The target is the C-terminal domain of RuvA from Leptospira interrogans.

Target sequence: MSGSSKESSVILTSLLQSPEEMAFSKKRETVILGLVQLGFEEKTASKEVDKVLKIFSSNDPGEIIREILKSL

Starting nanobody, numbered sequentially along the chain: QVQLQESGGGLVQAGGSLRLSCAASGQTDKNYNYGWFRQAPGKEREFVALIEGGDGTTYYADSVQGRFTISRDNAETTVYLQMNSLKPEDTAVYYCAAYEGDPFFSFWVPQYWGQGTQVTVSS

Structure prediction before any mutation:
């Protein structure tokens, strides 16, 4: 649990969540990291991921990223 | 390993056009995805356009949709950004990026970035 990453608050939140909530949180963070790797700022990536996940569902983080790129 | 060199930036009047180029050199026999990002002073870097390797699917930020076109030559070693109907808010340093592999499947693919080219749109 001890990470030096910027994800420390997400790790704490996961310890307080159900298995279903932890899976969603991991998917969200995976997609955010994918957008940051493409070159997005983390704030923008987080905003766009939260927006798309309200209206789009997929088990493939790449498909979620493509959906985001279609609606920027 | 690939090196990217942007060119084609400059000063242009609003309503004008510019064509940016991004020349890839080095290990260019791979199928890369390419993107353009831009950053204006005091602002966060923002996505402009991306072209997928393989089928050439393109993506654009809403702010440039219909005005900018990303493309690449047949050898896939030069990527272009055609910028039409330029506005003062398009003023920024434009960066080219290349992704070695499928960044939608594996997010830890090697990435390469150019040094940027300045675009200035006067009103």
């Amino acid at each position: 649990m001890s990470g030096s990453s910027k994800e420390s608050s997400v790790i704490l939140t996961s310890l307080l969540q159900s298995p279903e909530e932890m899976a969603f949180s991991k998917k969200r963070e995976t997609v955010i990291l994918g957008l940051v790797q493409l070159g997005f700022e983390e704030k923008t990536a987080s905003k766009e991921v939260d927006k798309v996940l309200k209206i789009f569902s997929s088990n493939d983080p790449g498909e979620i990223i493509r959906e985001i790129l279609k609606s920027l | 390993q690939v090196q990217l060199q942007e060119s084609g930036g400059g000063l242009v009047q609003a309503g004008g056009s510019l064509r940016l180029s991004c020349a890839a050199s080095g290990q260019t026999d791979k199928n890369y995805n390419y993107g353009w990002f831009r950053q204006a002073p005091g602002k966060e870097r923002e996505f402009v356009a991306l072209i997928e390797g393989g089928d050439g699917t393109t993506y654009y930020a809403d702010s440039v949709q219909g005005r900018f076109t990303i493309s690449r030559d047949n050898a896939e070693t030069t990527v272009y950004l055609q910028m039409n109907s330029l506005k003062p808010e398009d003023t920024a340093v434009y960066y080219c990026a290349a992704y070695e592999g499928d960044p939608f499947f594996s997010f830890w693919v090697p990435q390469y970035w150019g040094q940027g080219t300045q675009v200035t749109v006067s009103s």

All structures and binding effects described here are computed predictions, not measurements.

## Mutant 1: Tyr59Asp

Tyr59, in the binder's CDR2, packs against Arg66, Leu69 and Lys70 on a target helix. After Tyr59Asp, the binder likely binds far more loosely, so the starting design remains the incumbent, the best design so far. The mutant has no reliable docked structure. Aspartate complements the nearby positive charges, but probably cannot replace the ring's broad packing surface.

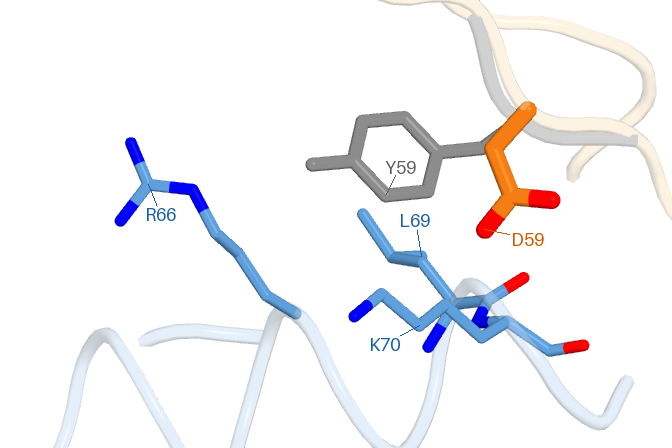
Tyr59Asp overlaid on the incumbent's pose, with the old side chain gray, the new one orange, and target Arg66, Leu69 and Lys70 blue. The close-ups each come from a single predicted structure, whose polar contacts are dashed; some don't hold up in repeat predictions, and the text doesn't count them.

## Mutant 2: Tyr59Leu

Leucine now replaces the same ring that lies against target Arg66, Leu69 and Lys70. Assuming the binder acquires Tyr59Leu, the complex is predicted to be far less stable, and the incumbent stays. Again the model cannot place the binder with confidence. Hydrophobicity alone seems insufficient, perhaps because leucine lacks tyrosine's reach and flat face.

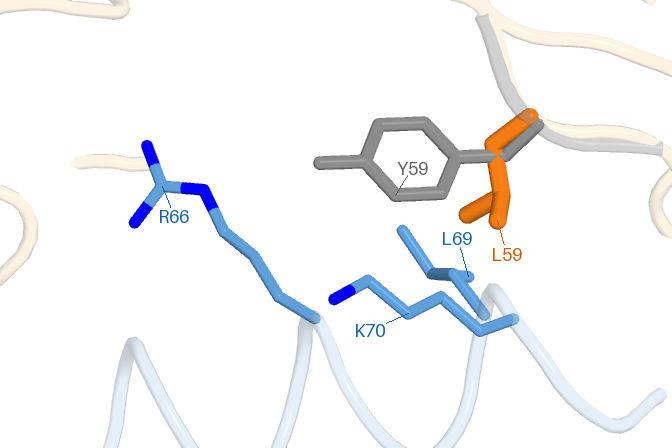
Tyr59Leu overlaid on the incumbent's pose, beside target Arg66, Leu69 and Lys70.

## Mutant 3: Ser106Ala

Ser106, in the binder's CDR3, only grazes target Gln37. Following Ser106Ala, the modelled complex is far less stable, and the substitution is dropped. No dependable binding arrangement emerges. So faint a contact does not explain the loss, which may instead reflect a change in loop shape.

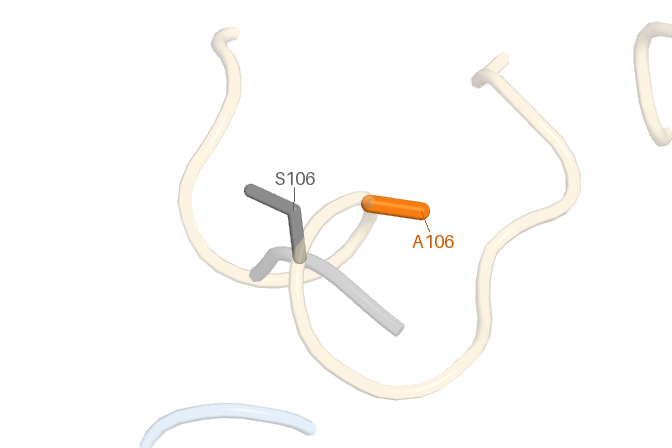
Ser106Ala, with no target residue close enough to be drawn.

## Mutant 4: Phe104Val

The binder's CDR3 residue Phe104 packs against target Gly62, Ile65, Arg66 and Leu69, and forms a backbone-to-backbone hydrogen bond with Gly62. After Phe104Val, the binder likely binds much more loosely, and the incumbent stands. The mutant's position on the target is uncertain. A short, branched valine probably cannot span the helix surface that the ring covers in this design.

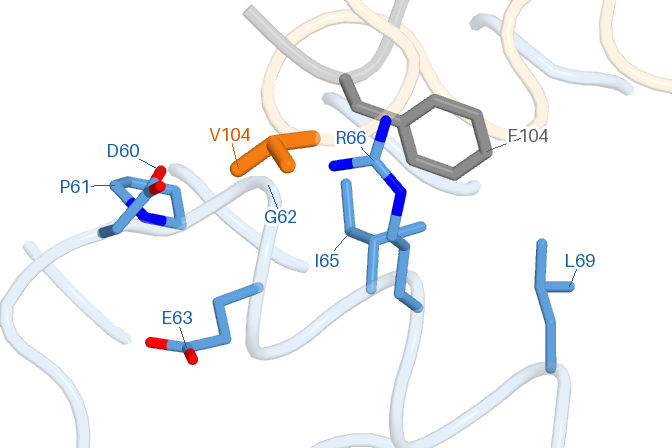
Phe104Val overlaid on the incumbent's pose, near target Gly62, Ile65, Arg66 and Leu69.

## Mutant 5: Asp102Tyr/Phe104Tyr

In the binder's CDR3, Asp102 brushes target Arg66, while Phe104 covers Gly62, Ile65, Arg66 and Leu69. Assuming the binder acquires Asp102Tyr/Phe104Tyr, the complex is expected to be less stable, so neither is kept. There is no trustworthy structure to inspect. Removing a negative charge near Arg66 or pushing a hydroxyl into a largely nonpolar contact could each be responsible.

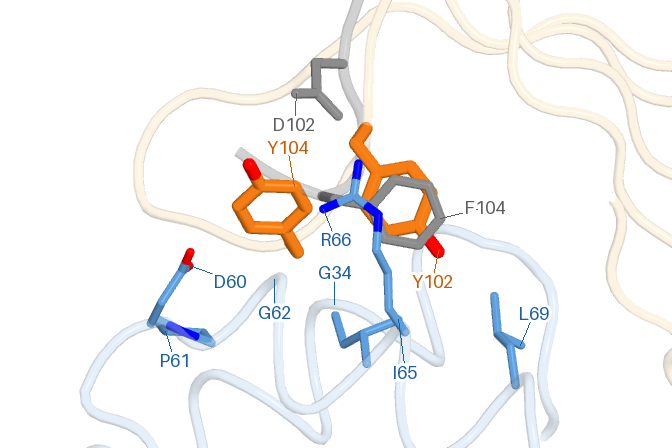
Asp102Tyr/Phe104Tyr overlaid on the incumbent's pose, near target Gly62, Ile65, Arg66 and Leu69.

## Mutant 6: Trp108Pro/Pro110Gln

The binder's Trp108 hydrogen bonds through its backbone to target Gln37, and Pro110, also in CDR3, has no lasting target contact. Following Trp108Pro/Pro110Gln, the predicted complex is more stable, and this mutant becomes the incumbent. Pro108 only skims Gln37 and Gln110 makes no consistent contact, so contacts do not explain the gain. Proline restricts the backbone, and moving it may favor a better-fitting loop shape.

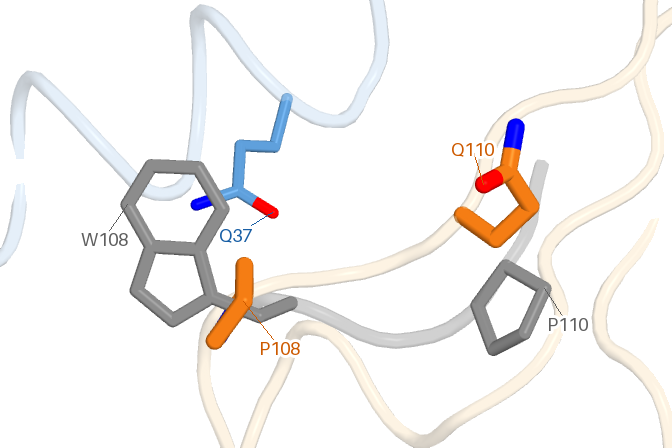
Trp108Pro/Pro110Gln beside target Gln37.

## Mutant 7: Tyr59Ala

In the new incumbent, Tyr59 packs against target Arg66, Leu69 and Lys70 and also hydrogen bonds to Arg66. After Tyr59Ala, the binder likely binds far more loosely, and tyrosine is retained. Ala59 reaches only Leu69, and a new contact between binder Ala61 and target Leu72 does not compensate. Together with the aspartate and leucine results, this suggests that the site needs a large ring.

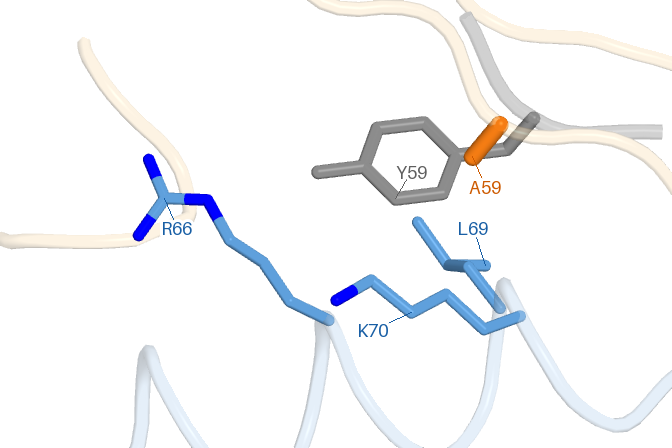
Tyr59Ala beside target Arg66, Leu69 and Lys70.

## Mutant 8: Gln111Ser

Gln111, late in the binder's CDR3, rests against target Gln37 and hydrogen bonds to its backbone. Assuming the binder acquires Gln111Ser, the complex is predicted to be more stable, making this the new incumbent. Ser111 has only marginal contact with Gln37, so the gain is not evident from the contacts. A smaller polar side chain may let the loop settle with less strain.

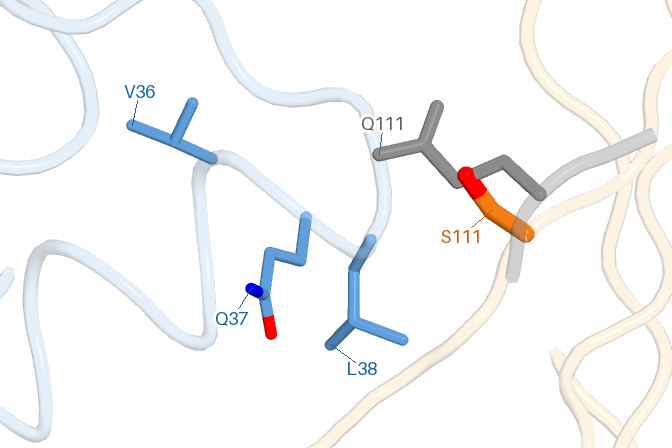
Gln111Ser beside target Val36, Gln37 and Leu38.

## Mutant 9: Phe105Tyr/Val109Asn

In the binder's CDR3, Phe105 has no persistent target contact and Val109 packs against target Gln37. Following Phe105Tyr/Val109Asn, the modelled complex is about equally stable, and the incumbent is kept. Tyr105 hydrogen bonds to target Asp60 and packs against Asp60, Pro61 and Gly62, while Asn109 largely lets go of Gln37. The gain and loss may cancel, or both contacts may be worth little.

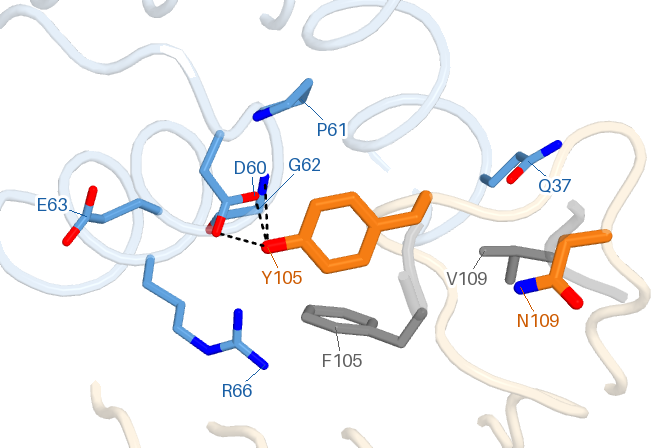
Phe105Tyr/Val109Asn, with the incumbent overlaid on the new pose, near target Gln37, Asp60, Pro61 and Gly62.

## Mutant 10: Leu50Tyr/Phe104Tyr/Val109Gln

The binder's CDR2 residue Leu50 grazes target Leu38, Phe104 now only brushes Asp60, Pro61 and Gly62, and Val109 rests on Gln37. After Leu50Tyr/Phe104Tyr/Val109Gln, the binder likely binds about as before, and none is carried forward.

Tyr50 packs against target Leu38 and Leu69, but Tyr104 has no regular contact, Gln109 hardly reaches Gln37, and binder Tyr59 loses its hydrogen bond to Arg66. New hydrophobic packing may offset these losses. Position 104 also seems less central than in the starting loop.

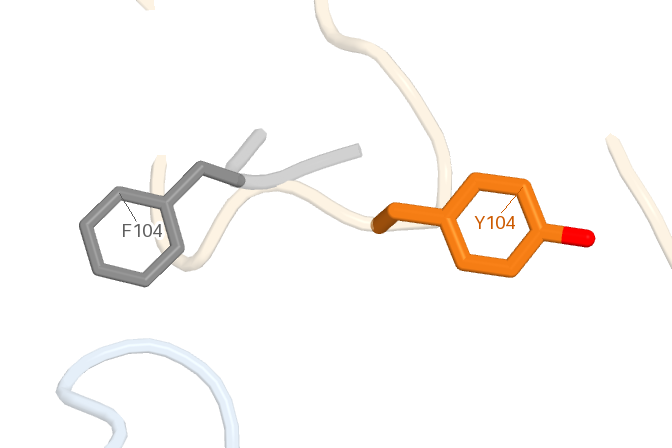
Phe104Tyr, with the incumbent overlaid on the new pose and no target residue close enough to be drawn.

## Mutant 11: Ser106Thr/Phe107Thr

The binder's Ser106 lightly touches target Gly34, Gln37 and Ile65, and Phe107 packs against Leu33. Assuming the binder acquires Ser106Thr/Phe107Thr, the complex is expected to be about as stable as before, so the incumbent stays. Thr106 packs against target Thr30, while Thr107 just brushes Gln37. One modest contact appears to replace another, suggesting that the ring at 107 is dispensable here.

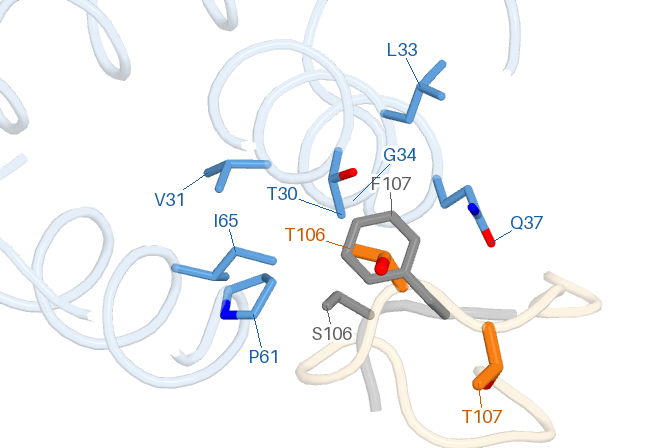
Ser106Thr/Phe107Thr near target Thr30, Leu33, Gly34, Gln37 and Ile65.

## Mutant 12: Phe105Arg/Phe107Arg

Of these two CDR3 rings, Phe105 makes no sustained target contact and Phe107 lies against target Leu33. Following Phe105Arg/Phe107Arg, the predicted complex is about equally stable, and the pair is not adopted. Arg105 stays clear of the target and Arg107 only skims Gln37. Both positions are probably exposed enough in this loop for the charges to remain in water.

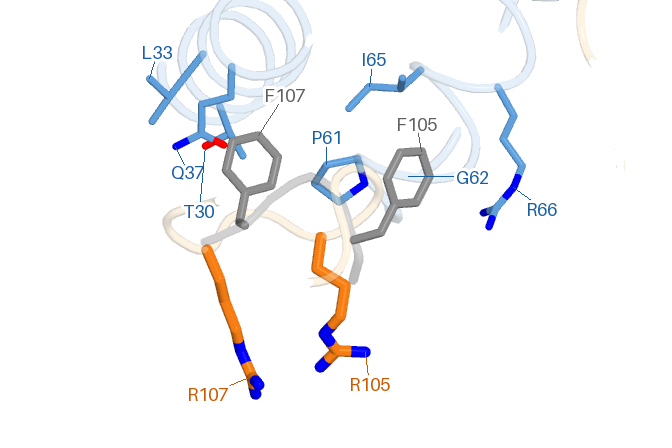
Phe105Arg/Phe107Arg near target Thr30, Leu33, Gln37 and Pro61.

## Mutant 13: Tyr99Met/Ser111Thr

Tyr99, early in the binder's CDR3, packs against target Leu38 and hydrogen bonds to its backbone, while Ser111 grazes Gln37. After Tyr99Met/Ser111Thr, the binder likely binds far more loosely, and the incumbent holds.

Met99 keeps the packing but has no hydroxyl for the hydrogen bond. Thr111 gains a bond to the Gln37 backbone, and binder Arg45 gains packing on target Gly39. Losing tyrosine is the more plausible cause, though the larger residue at 111 may contribute.

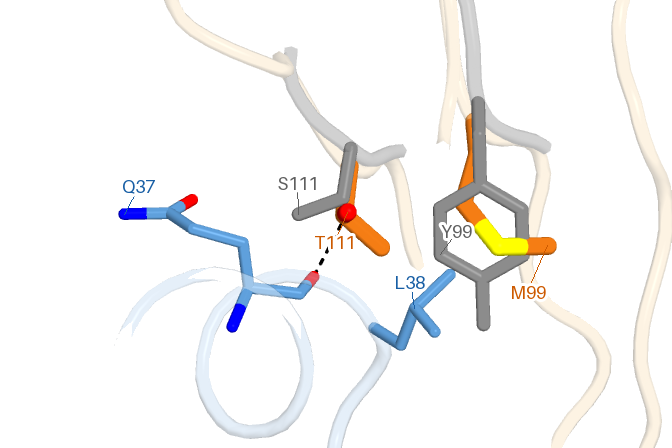
Tyr99Met/Ser111Thr beside target Gln37 and Leu38.

## Mutant 14: Gly101Trp/Phe105Leu

Neither Gly101 nor Phe105 in the binder's CDR3 makes a consistent target contact. Assuming the binder acquires Gly101Trp/Phe105Leu, the complex is predicted to be more stable, and the pair enters the incumbent.

Trp101 packs against target Leu38, and Leu105 brushes Asp60. Binder Phe107 gains packing on Ile65, and Pro108 on Gly34 and Gln37, although Tyr59 loses its hydrogen bond to Arg66 and Val109 its packing on Gln37. Burying more nonpolar surface plausibly helps, but the substitutions' separate shares are unknown.

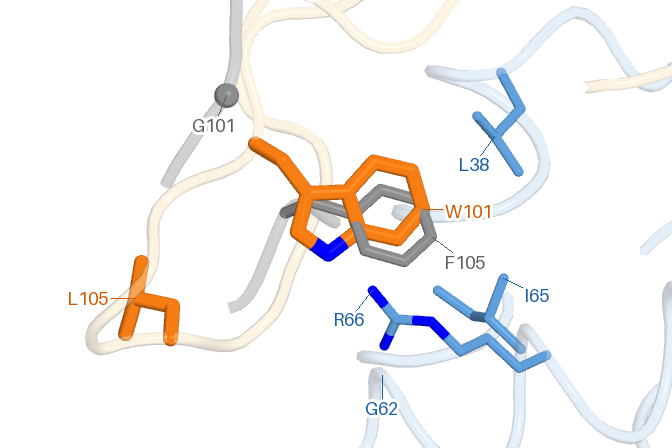
Gly101Trp/Phe105Leu near target Leu38, Gly62, Ile65 and Arg66.

## Mutant 15: Tyr99Glu/Pro108Ala

The binder's Tyr99 packs against and hydrogen bonds to target Leu38, and Pro108 now sits against Gly34, Gln37, Leu38 and Ile65. Following Tyr99Glu/Pro108Ala, the modelled complex is far less stable, and both are discarded. No reliable bound arrangement is found. Glutamate would put a charge beside a leucine and could not donate the hydrogen bond, while alanine would give up proline's packing and rigidity, so either could be the cause.

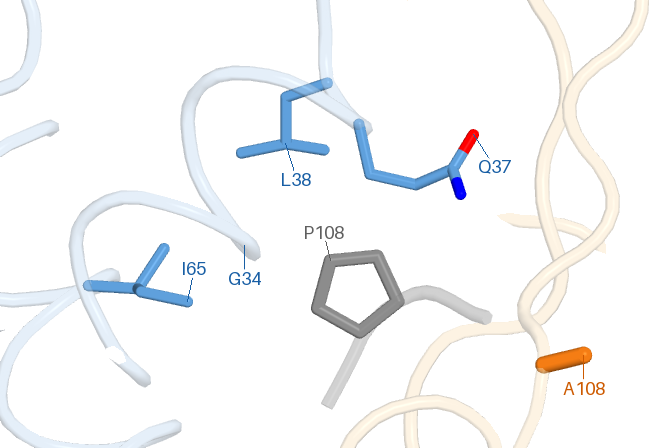
Pro108Ala overlaid on the incumbent's pose, beside target Gly34, Gln37, Leu38 and Ile65.

## Mutant 16: Tyr99His/Val109Leu

The binder's Tyr99 holds target Leu38 by packing and a hydrogen bond, while Val109 makes slight contact with Gln37. After Tyr99His/Val109Leu, the binder likely binds much more loosely, leaving the incumbent in place.

His99 still packs against Leu38 but lacks the bond, perhaps because it is too short. Leu109 gains a backbone hydrogen bond to Gln37, while binder Ser111 loses the bonds it makes to that residue in the incumbent. Replacing Tyr99 is the common thread with mutants 13 and 15, though it is never tested alone.

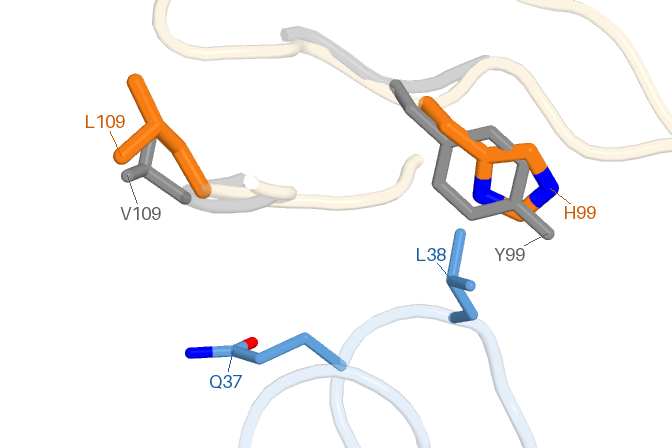
Tyr99His/Val109Leu beside target Gln37 and Leu38.

## Mutant 17: Ser106Gly/Phe107Ile/Gln110Lys

In the binder's CDR3, Ser106 brushes target Asp60, Gly62 and Arg66, Phe107 packs against Thr30, Gly34, Pro61 and Ile65, and Gln110 grazes Gln37. Assuming the binder acquires Ser106Gly/Phe107Ile/Gln110Lys, the complex is expected to be more stable, and all three are kept.

Gly106 forms a backbone-to-backbone hydrogen bond with target Gly62, and Ile107 covers the same residues as the ring did. Lys110 remains peripheral, and Pro108 loses its packing on Ile65. Glycine's flexibility may let the two backbones meet, but no substitution can be credited alone.

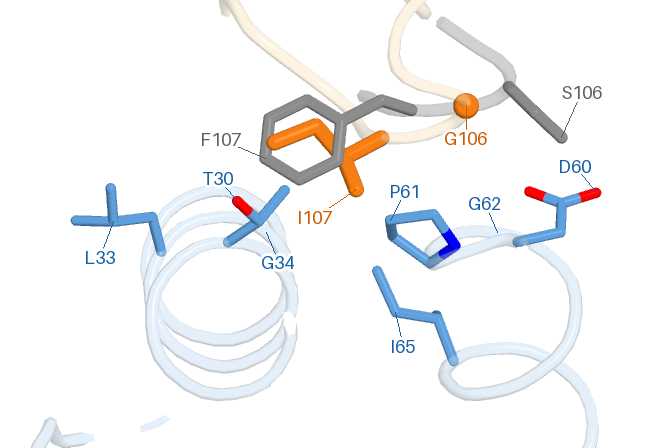
Ser106Gly/Phe107Ile near target Thr30, Gly34, Pro61, Gly62 and Ile65.

## The resulting design

Mutant 17 is the best design overall, with a confidently modelled interface and far better predicted binding than the start. It carries Gly101Trp/Phe105Leu/Ser106Gly/Phe107Ile/Trp108Pro/Pro110Lys/Gln111Ser, all in CDR3.

Final sequence: QVQLQESGGGLVQAGGSLRLSCAASGQTDKNYNYGWFRQAPGKEREFVALIEGGDGTTYYADSVQGRFTISRDNAETTVYLQMNSLKPEDTAVYYCAAYEWDPFLGIPVKSYWGQGTQVTVSS

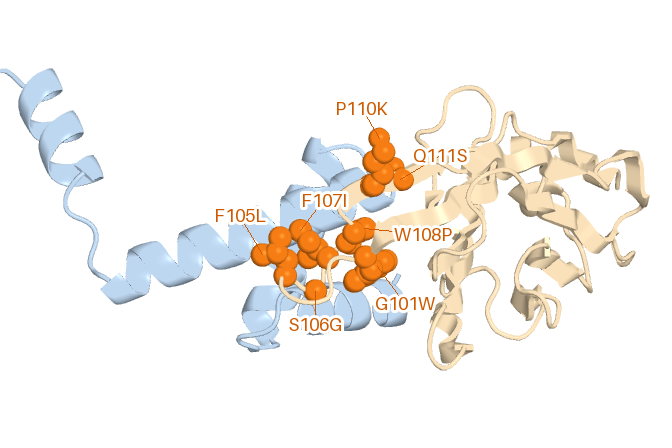
The whole final complex, with the target pale blue, the binder pale orange, and side chains that differ from the start as orange spheres.

## What the target wants

The predictions favor tyrosine at two binder positions. Tyr59 covers target Arg66, Leu69 and Lys70, and its packing seems to matter more than its intermittent hydrogen bond. Tyr99 both packs against target Leu38 and bonds to its backbone.

In the rest of CDR3, the predictions favor nonpolar cover and a close backbone fit. Trp101 lies on target Leu38, Ile107 on Thr30, Gly34, Pro61 and Ile65, and Pro108 on Gly34, Gln37 and Leu38. Small residues suit the close approaches, with Gly106 bonding to Gly62 and Ser111 to Gln37. Only the serine's benefit is shown in isolation.

Other contacts are present from the start and never varied. Binder Phe37, Phe47 and Trp113 provide aromatic packing across target Leu38, Gly39, Phe40, Leu69 and Leu72. Binder Glu52 forms a salt bridge with Arg66, while Glu44, Arg45 and Asp62 hydrogen bond to Thr44, Gly39 and Leu72, respectively.

The predictions argue against smaller side chains at 59, against replacing Tyr99 and, in the starting loop, against Val104 or Ala106. Positions 105, 109 and 110 appear more permissive, but a position's role can shift as the loop changes, and extra contacts alone do not guarantee tighter predicted binding.